Client: The target is Cytochrome c domain-containing protein, from Thermodesulfobacteriota: MQVPWNEFRTIILLVSISALIAGCSTPQGNPEDGKRWYTMHNCFACHGPNGNDGKAPEINQPQMNFRSFLSIIRDANSPIMPKYPEEKIPKQDVADIYAWLKSK

The starting nanobody, numbered sequentially along its chain, is: QVQLVESGGGLVQAGGSLRLSCAASGSISSINTVGWYRQAPGKERELVAAIGVRDGSTYYADSVKGRFTISRDNAKNTVYLQMNSLKPEDTAVYYCAAFNADIRRLYWGQGTQVTVSS

Co-folded model of the target and the binder:
């Protein structure tokens, strides 16, 4: 009895594709650190304590990928929202905030 | 350097109230946010409430919303946490934290014990 080679190739390809998708994910963020940075940078003053309960646009459970989220943090193209360069909010801290908001 | 001194902790019966104080001194002109954290035995330190120094905006954790009130007295450089309707689950060491966003530095006080008996 022979094991079909095609079935092995199919299984290997599916596993490989899953690994590649996981490797292209957003930077690993810590939601507890994200809550800290969201709060300490006063994001709640405009976006509310949960990201959806202030006067500014809802940002909880963002539908955009991390790259797009980071771009908005750096420059929202808004006369109201401040720009946050790397030295004000490092990329890792932004990743933490993103993770926290996705959990909301 | 920023120094934070907490006071007002103690032992109180469930349903009671306490007011914590956090007096700040030193180079405090750059502090943008003051918060209260708490740490129960065997648990991670958790954010309870915060206040924006410039605009007075407030944040509360869901577990304390409606029972705790954070406020500030700018003349005394002091932030308060009024804790009402206290529960045994509120038992923890409470820490004041101050954040300087310009240099990304978080300063901590020494902590004050709050114990709520049933």
């Amino acid at each position: 009895m022979q094991v079909p080679w095609n079935e092995f190739r199919t299984i290997i390809l599916l596993v490989s594709i899953s690994a590649l998708i996981a490797g292209c994910s957003t930077p690993q963020g810590n939601p507890e650190d994200g809550k800290r940075w969201y709060t300490m940078h006063n994001c709640f003053a405009c976006h509310g304590p949960n990201g959806n309960d202030g006067k500014a646009p809802e940002i909880n459970q963002p539908q955009m990928n991390f790259r797009s989220f980071l771009s908005i943090i750096r420059d929202a193209n808004s006369p109201i929202m401040p720009k946050y360069p790397e030295e004000k909010i490092p990329k890792q801290d932004v990743a933490d905030i993103y993770a926290w908001l996705k959990s909301k | 350097q920023v120094q934070l001194v907490e006071s007002g902790g103690g032992l109180v019966q469930a349903g009671g109230s306490l007011r914590l104080s956090c007096a700040a001194s030193g180079s405090i002109s750059s502090i943008n946010t003051v918060g209260w954290y708490r740490q129960a035995p065997g648990k991670e330190r958790e954010l309870v409430a915060a206040i924006g120094v410039r605009d007075g905006s407030t944040y509360y954790a869901d577990s304390v919303k409606g029972r705790f009130t954070i406020s500030r007295d700018n003349a005394k450089n002091t932030v308060y946490l009024q804790m009402n309707s206290l529960k045994p689950e509120d038992t923890a060491v409470y820490y004041c934290a101050a954040f300087n966003a310009d240099i990304r530095r978080l300063y901590w006080g020494q902590g004050t014990q709050v114990t709520v008996s049933s």

Consultant: All structures and binding outcomes here are computed predictions, not experimental measurements.

Client: In the binder, CDR1's T33 hydrogen-bonds to target M40's backbone. In CDR3, R104 contacts target E87, K88 and P90, and L106 rests against target R36 and M40. Would T33V+R104Q+L106P outcompete the starting design, our reference?

Consultant: No, it is predicted to lose. No reliable binding arrangement emerges, so contacts cannot show which edit is responsible.

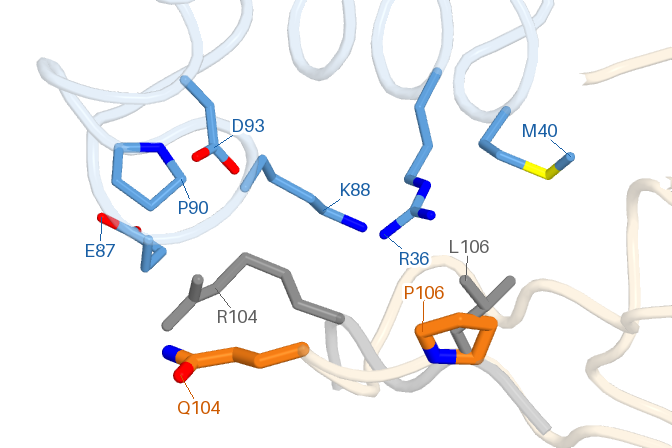
R104Q and L106P overlaid on the reference pose near target R36, M40 and K88, with old side chains gray, new ones orange and target residues blue. The close-ups each come from a single predicted structure, whose polar contacts are dashed; the description keeps to bonds found in a majority of the models.

Client: S57 in CDR2 lies against target F44 and A45. Does S57Y make a better or a worse binder?

Consultant: A worse one, by prediction. The candidate's placement is uncertain, but tyrosine may be too bulky for the space serine occupies.

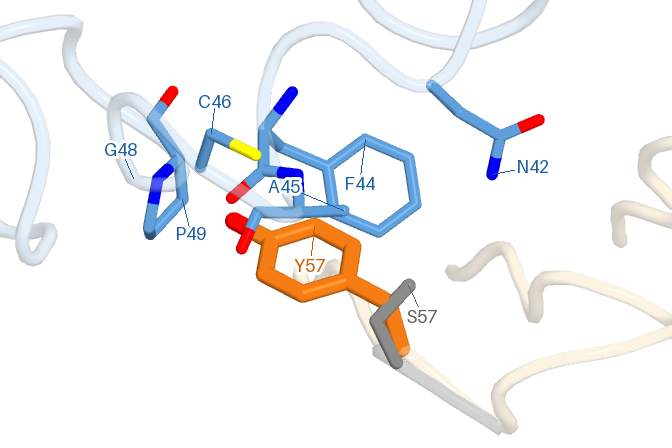
S57Y overlaid on the reference pose near target N42, F44 and A45.

Client: How does L106G, removing the CDR3 side chain that meets target R36 and M40, affect recognition?

Consultant: Predicted recognition suffers. The new contacts are unresolved, though glycine presumably gives up hydrophobic cover over M40 and loosens the loop.

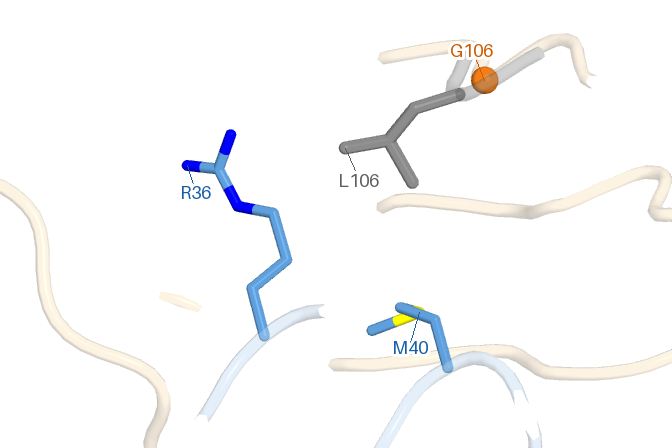
L106G overlaid on the reference pose beside target R36 and M40.

Client: Binder T33 touches target M40, S57 meets target F44 and A45, and CDR3's D102 forms a salt bridge with target K88. True or false: T33K+S57Q+D102Y strengthens binding.

Consultant: False; computed binding gets weaker, with no dependable docking position. Losing the charge pair or enlarging two small residues could each contribute.

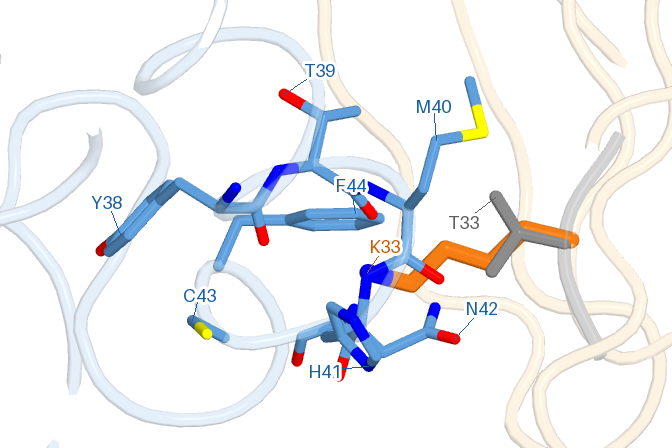
T33K overlaid on the reference pose near target M40, N42 and F44.

Client: CDR1's N32 and T33 hydrogen-bond to target M40's backbone, while CDR3's F99 sits against target W37, M40 and H41. Would N32S+T33V+F99G outcompete the reference?

Consultant: No, it is expected to lose. Its contacts cannot be trusted, but removing the aromatic ring or threonine's hydroxyl plausibly weakens the hold around M40.

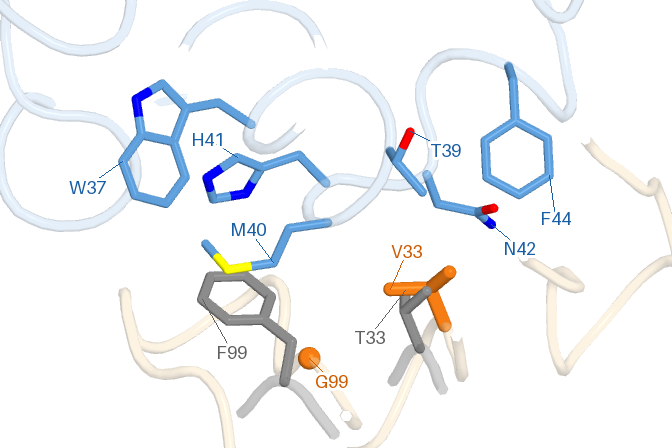
T33V and F99G near target W37, M40 and H41.

Client: Y59 in CDR2 hydrogen-bonds to target K35 and leans on T39, F44 and P49. Is the binder better or worse with Y59E?

Consultant: Better, in the predictions, and this becomes the reference. Glutamate forms a salt bridge with K35 and a hydrogen bond with T39 while still touching F44 and P49. Binder A50 also gains contact with target F44. A negative charge facing the lysine is the likely advantage.

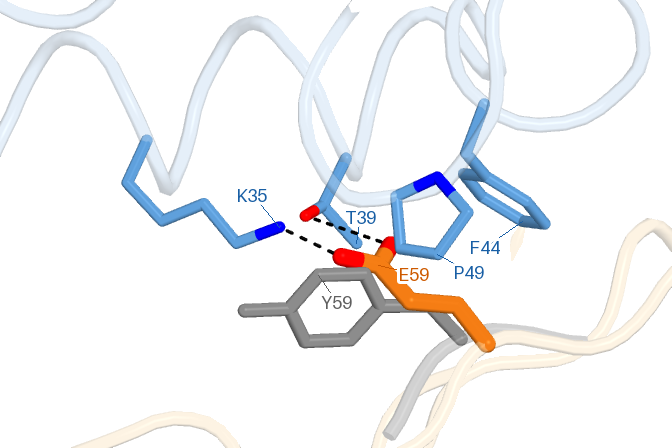
Y59E among target K35, T39, F44 and P49.

Client: In this reference, CDR3's R104 lies along target K88 and P90. What does R104H do to recognition?

Consultant: Predicted recognition suffers greatly. No clear binding arrangement is available to explain it; perhaps the shorter histidine cannot replace arginine's reach in this particular design.

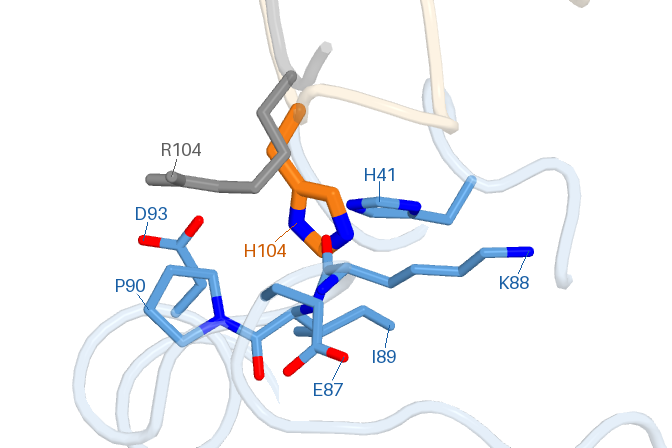
R104H overlaid on the reference pose near target K88, P90 and D93.

Client: In CDR2, A50 touches target F44 and D55 grazes target N42 and A45; CDR3's L106 covers target M40. True or false: A50G+D55E+L106V strengthens binding.

Consultant: False; modelled binding weakens. G50 and V106 only brush their neighbours, and E55 remains peripheral. Binder T33 trades target M40 for N42 and F44, and framework Y37 also loses M40, although binder F99 gains target T39. The looser enclosure of M40 may be the cost, but no edit is isolated.

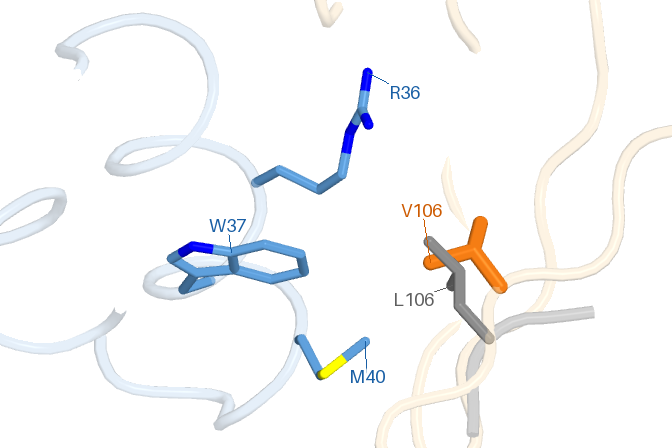
L106V beside target R36, W37 and M40.

Client: Binder T33 holds target M40, CDR2's G52 skims target N42 and F44, and E59 bonds with target K35 and T39. Would T33G+G52A+E59F beat the reference?

Consultant: No, it is predicted to lose heavily. Its placement is unclear, but phenylalanine cannot keep the salt bridge and glycine has no side chain to offer M40, so both are plausible liabilities.

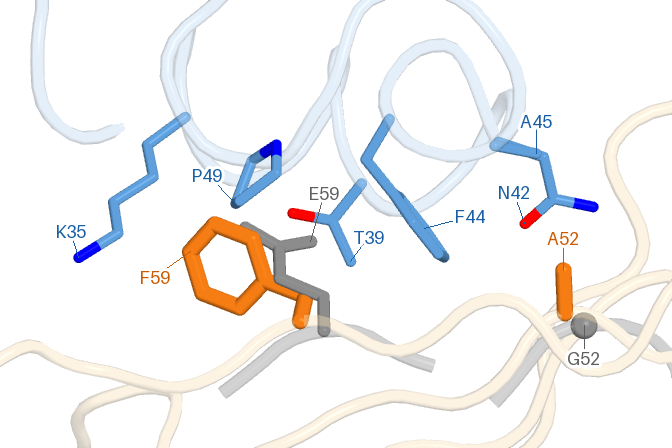
E59F and G52A near target K35, T39, N42 and F44.

Client: Does A50D, at the CDR2 contact with target F44, make a better or a worse binder?

Consultant: A far worse one, computationally, with no settled position on the target. Aspartate probably pushes a larger, charged group against the aromatic ring, where it would shed water without compensation.

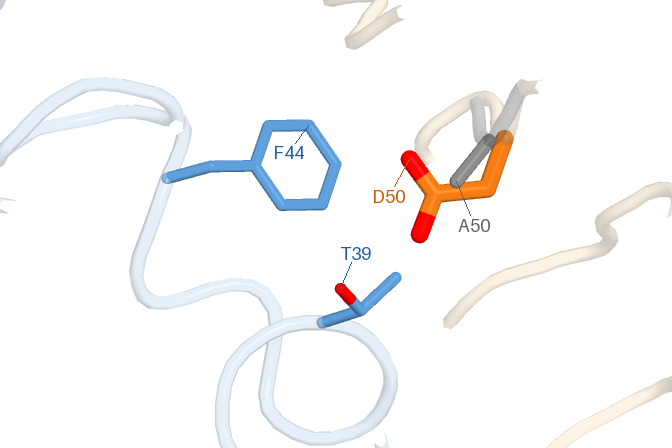
A50D overlaid on the reference pose beside target T39 and F44.

Client: CDR1's N32 hydrogen-bonds to the backbone of target M40. How does N32L affect recognition?

Consultant: Predicted recognition improves, so N32L joins Y59E in the reference. Leucine gives up that bond and settles against target H41 and N42. Nonpolar packing there seems worth more than the polar contact it replaces.

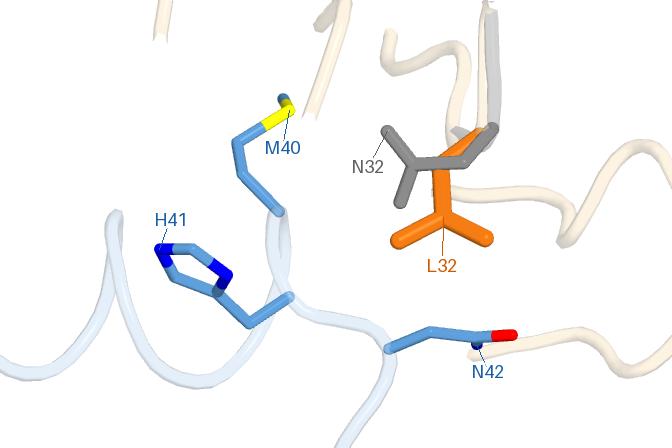
N32L beside target M40, H41 and N42.

Client: Binder L32 now meets target H41 and N42, CDR1's G35 grazes target M40, and R104 contacts target K88 and P90 and bonds to E87's backbone. True or false: L32N+G35I+R104Y strengthens binding.

Consultant: False; expected binding is much weaker, and the new contacts are undetermined. The candidate undoes a favorable edit, and isoleucine may crowd M40, but tyrosine's share cannot be separated.

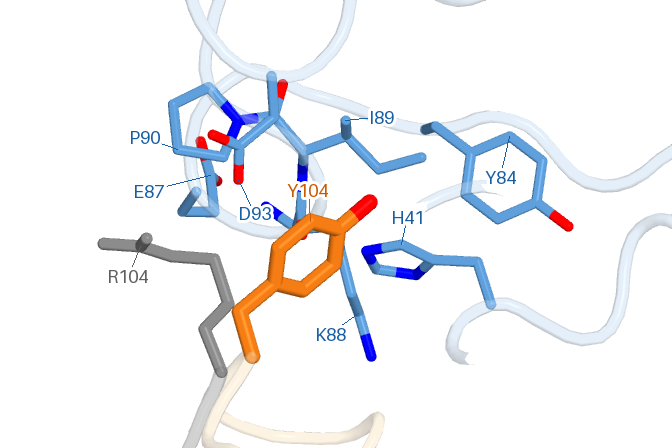
R104Y overlaid on the reference pose near target E87, K88 and P90.

Client: CDR3's F99 touches target W37, M40 and H41. Would F99L outcompete the reference?

Consultant: Plausibly not; the predictions look evenly matched, and the reference stays. Leucine loses W37 but retains M40 and H41, suggesting that a hydrophobic side chain suffices here without being aromatic.

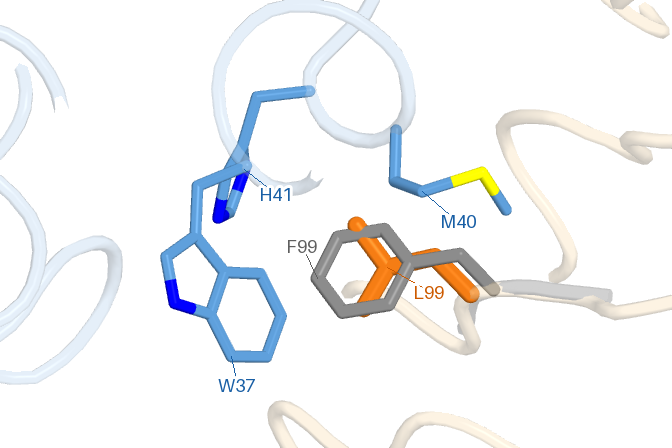
F99L beside target W37, M40 and H41.

Client: Within CDR3, F99 has those same contacts, A101 brushes target K88, and R104 lies along target E87, K88 and P90. Is F99L+A101P+R104H a better or a worse binder?

Consultant: A better one, by prediction, and all three edits enter the reference. H104 nestles against target W37, K88 and P90, hydrogen-bonding to D93 and K88's backbone. L99 keeps target M40 and H41, P101 makes only glancing contact, and framework W108 gains target R36.

Alone, F99L looks neutral, and R104H is very unfavorable in an earlier reference. Perhaps proline shapes the loop while the smaller leucine lets histidine reach W37, but no single edit can take the credit.

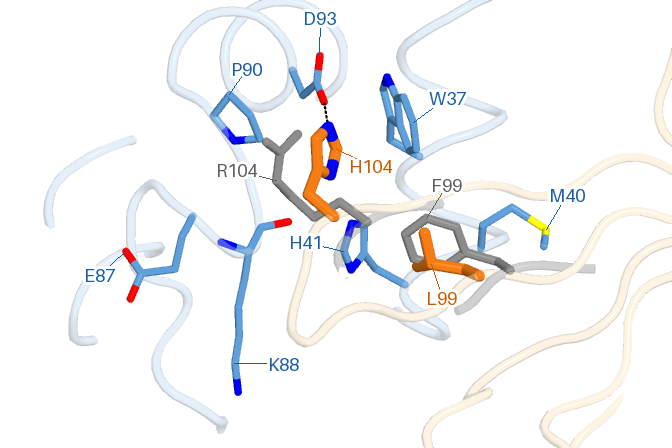
R104H and F99L near target W37, M40, K88 and D93.

Client: Binder L32 rests on target H41 and N42, E59 pairs with target K35, and CDR3's I103 skims target E87. How does L32S+E59Y+I103V affect recognition?

Consultant: Modelled recognition suffers greatly. S32 only grazes target M40, Y59 offers K35 a hydrogen bond in place of the salt bridge, and V103 stays marginal. Binder A50, L106 and W108 also lose target F44, M40 and R36, respectively. Surrendering two earlier gains is the likely cause.

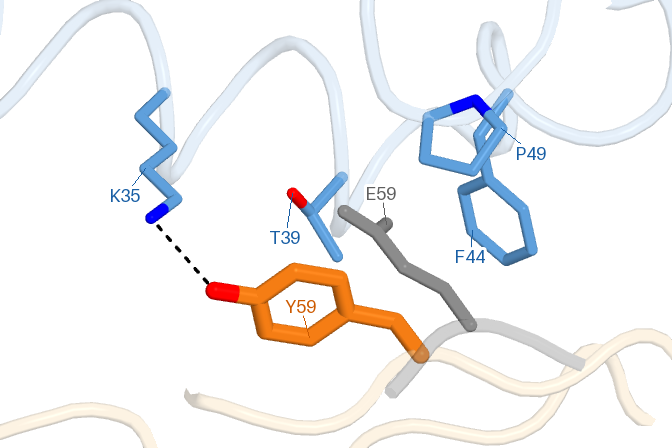
E59Y among target K35, T39, F44 and P49.

Client: In CDR3, A98 brushes target M40, L99 meets target M40 and H41, and L106 covers target W37 and M40. True or false: A98M+L99Y+L106W strengthens binding.

Consultant: False; predicted binding falls sharply, and no credible arrangement emerges. Three larger side chains together probably overfill the space around M40.

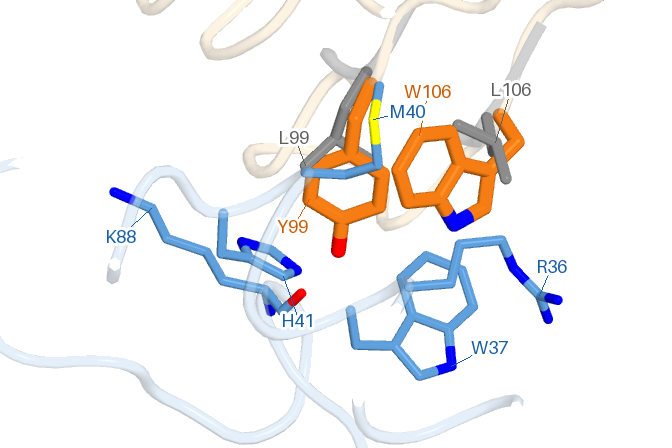
L106W and L99Y overlaid on the reference pose near target W37, M40 and H41.

Client: Binder T33 bonds to target M40's backbone, D102 pairs with target K88, and L106 touches target W37 and M40. Would T33S+D102K+L106M outcompete the reference?

Consultant: No, it is expected to lose by a wide margin. S33 preserves threonine's contacts, and M106 keeps leucine's while adding target R36. However, K102 loses the salt bridge and merely grazes target E87, and binder A50 loses target F44. Charge reversal near K88 is the leading suspect, though it is not isolated.

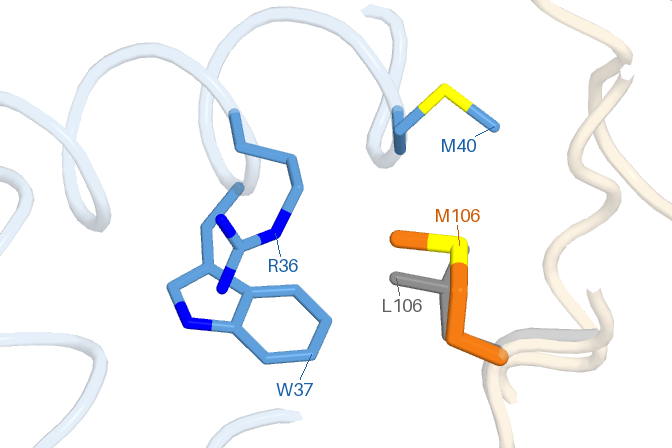
L106M beside target R36, W37 and M40.

Client: CDR3's I103 scarcely reaches target E87. Does I103L make the binder better or worse?

Consultant: Neither; predicted binding stays comparable, and the reference is unchanged. Leucine makes no consistent target contact, which probably explains why the swap matters so little.

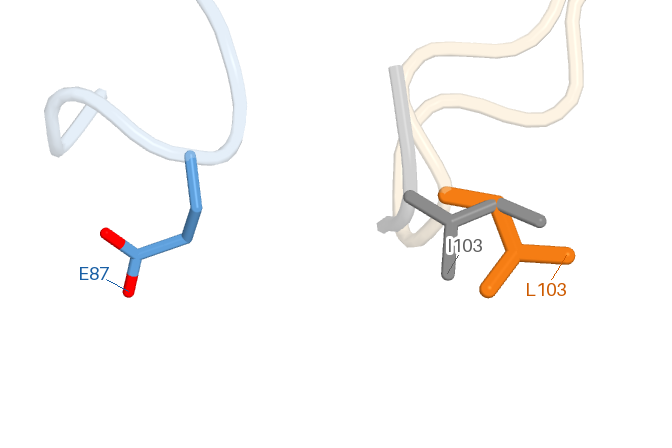
I103L near target E87.

Client: Which design comes out best overall?

Consultant: The candidate carrying N32L+Y59E+F99L+A101P+R104H. It is predicted to bind far better than the start, with moderate confidence in its modelled interface. Its sequence is: QVQLVESGGGLVQAGGSLRLSCAASGSISSILTVGWYRQAPGKERELVAAIGVRDGSTEYADSVKGRFTISRDNAKNTVYLQMNSLKPEDTAVYYCAALNPDIHRLYWGQGTQVTVSS

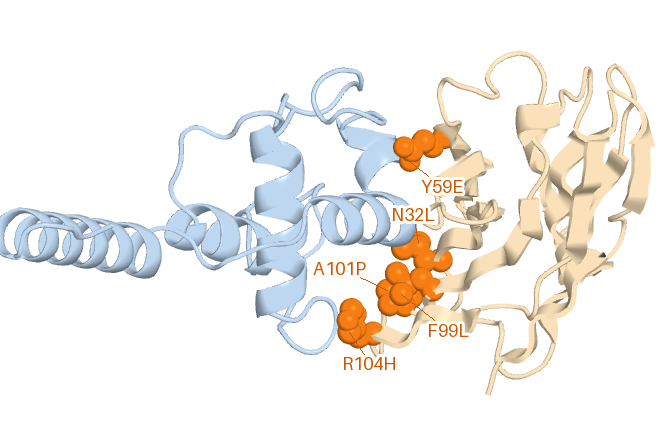
The whole final complex, with the target pale blue, the binder pale orange and side chains that differ from the start as orange spheres.

Client: What does this target want from a binder?

Consultant: The predictions favor a snug, largely hydrophobic enclosure of target M40 and its neighbours W37 and H41. The binder supplies leucines at 32, 99 and 106, framework Y37, and a small hydroxyl-bearing residue at 33 that bonds to M40's backbone. Position 99 also accepts phenylalanine, at least alongside binder R104.

Around that core, they favor acidic side chains facing lysines: binder E59 with target K35, and binder D102 with target K88, the former having the more direct support. Small residues, alanine at binder 50 and serine at 57, suit the surface around target F44 and A45. Histidine at binder 104 links target W37, K88 and D93, but looks favorable only in the design that also carries L32, L99 and P101.

The predictions argue against aspartate at binder 50, a bulky ring at 57 and stripping the side chain from 106. Less directly, the combined edits caution against a positive charge at 102 and against either hollowing out or overfilling the enclosure around target M40.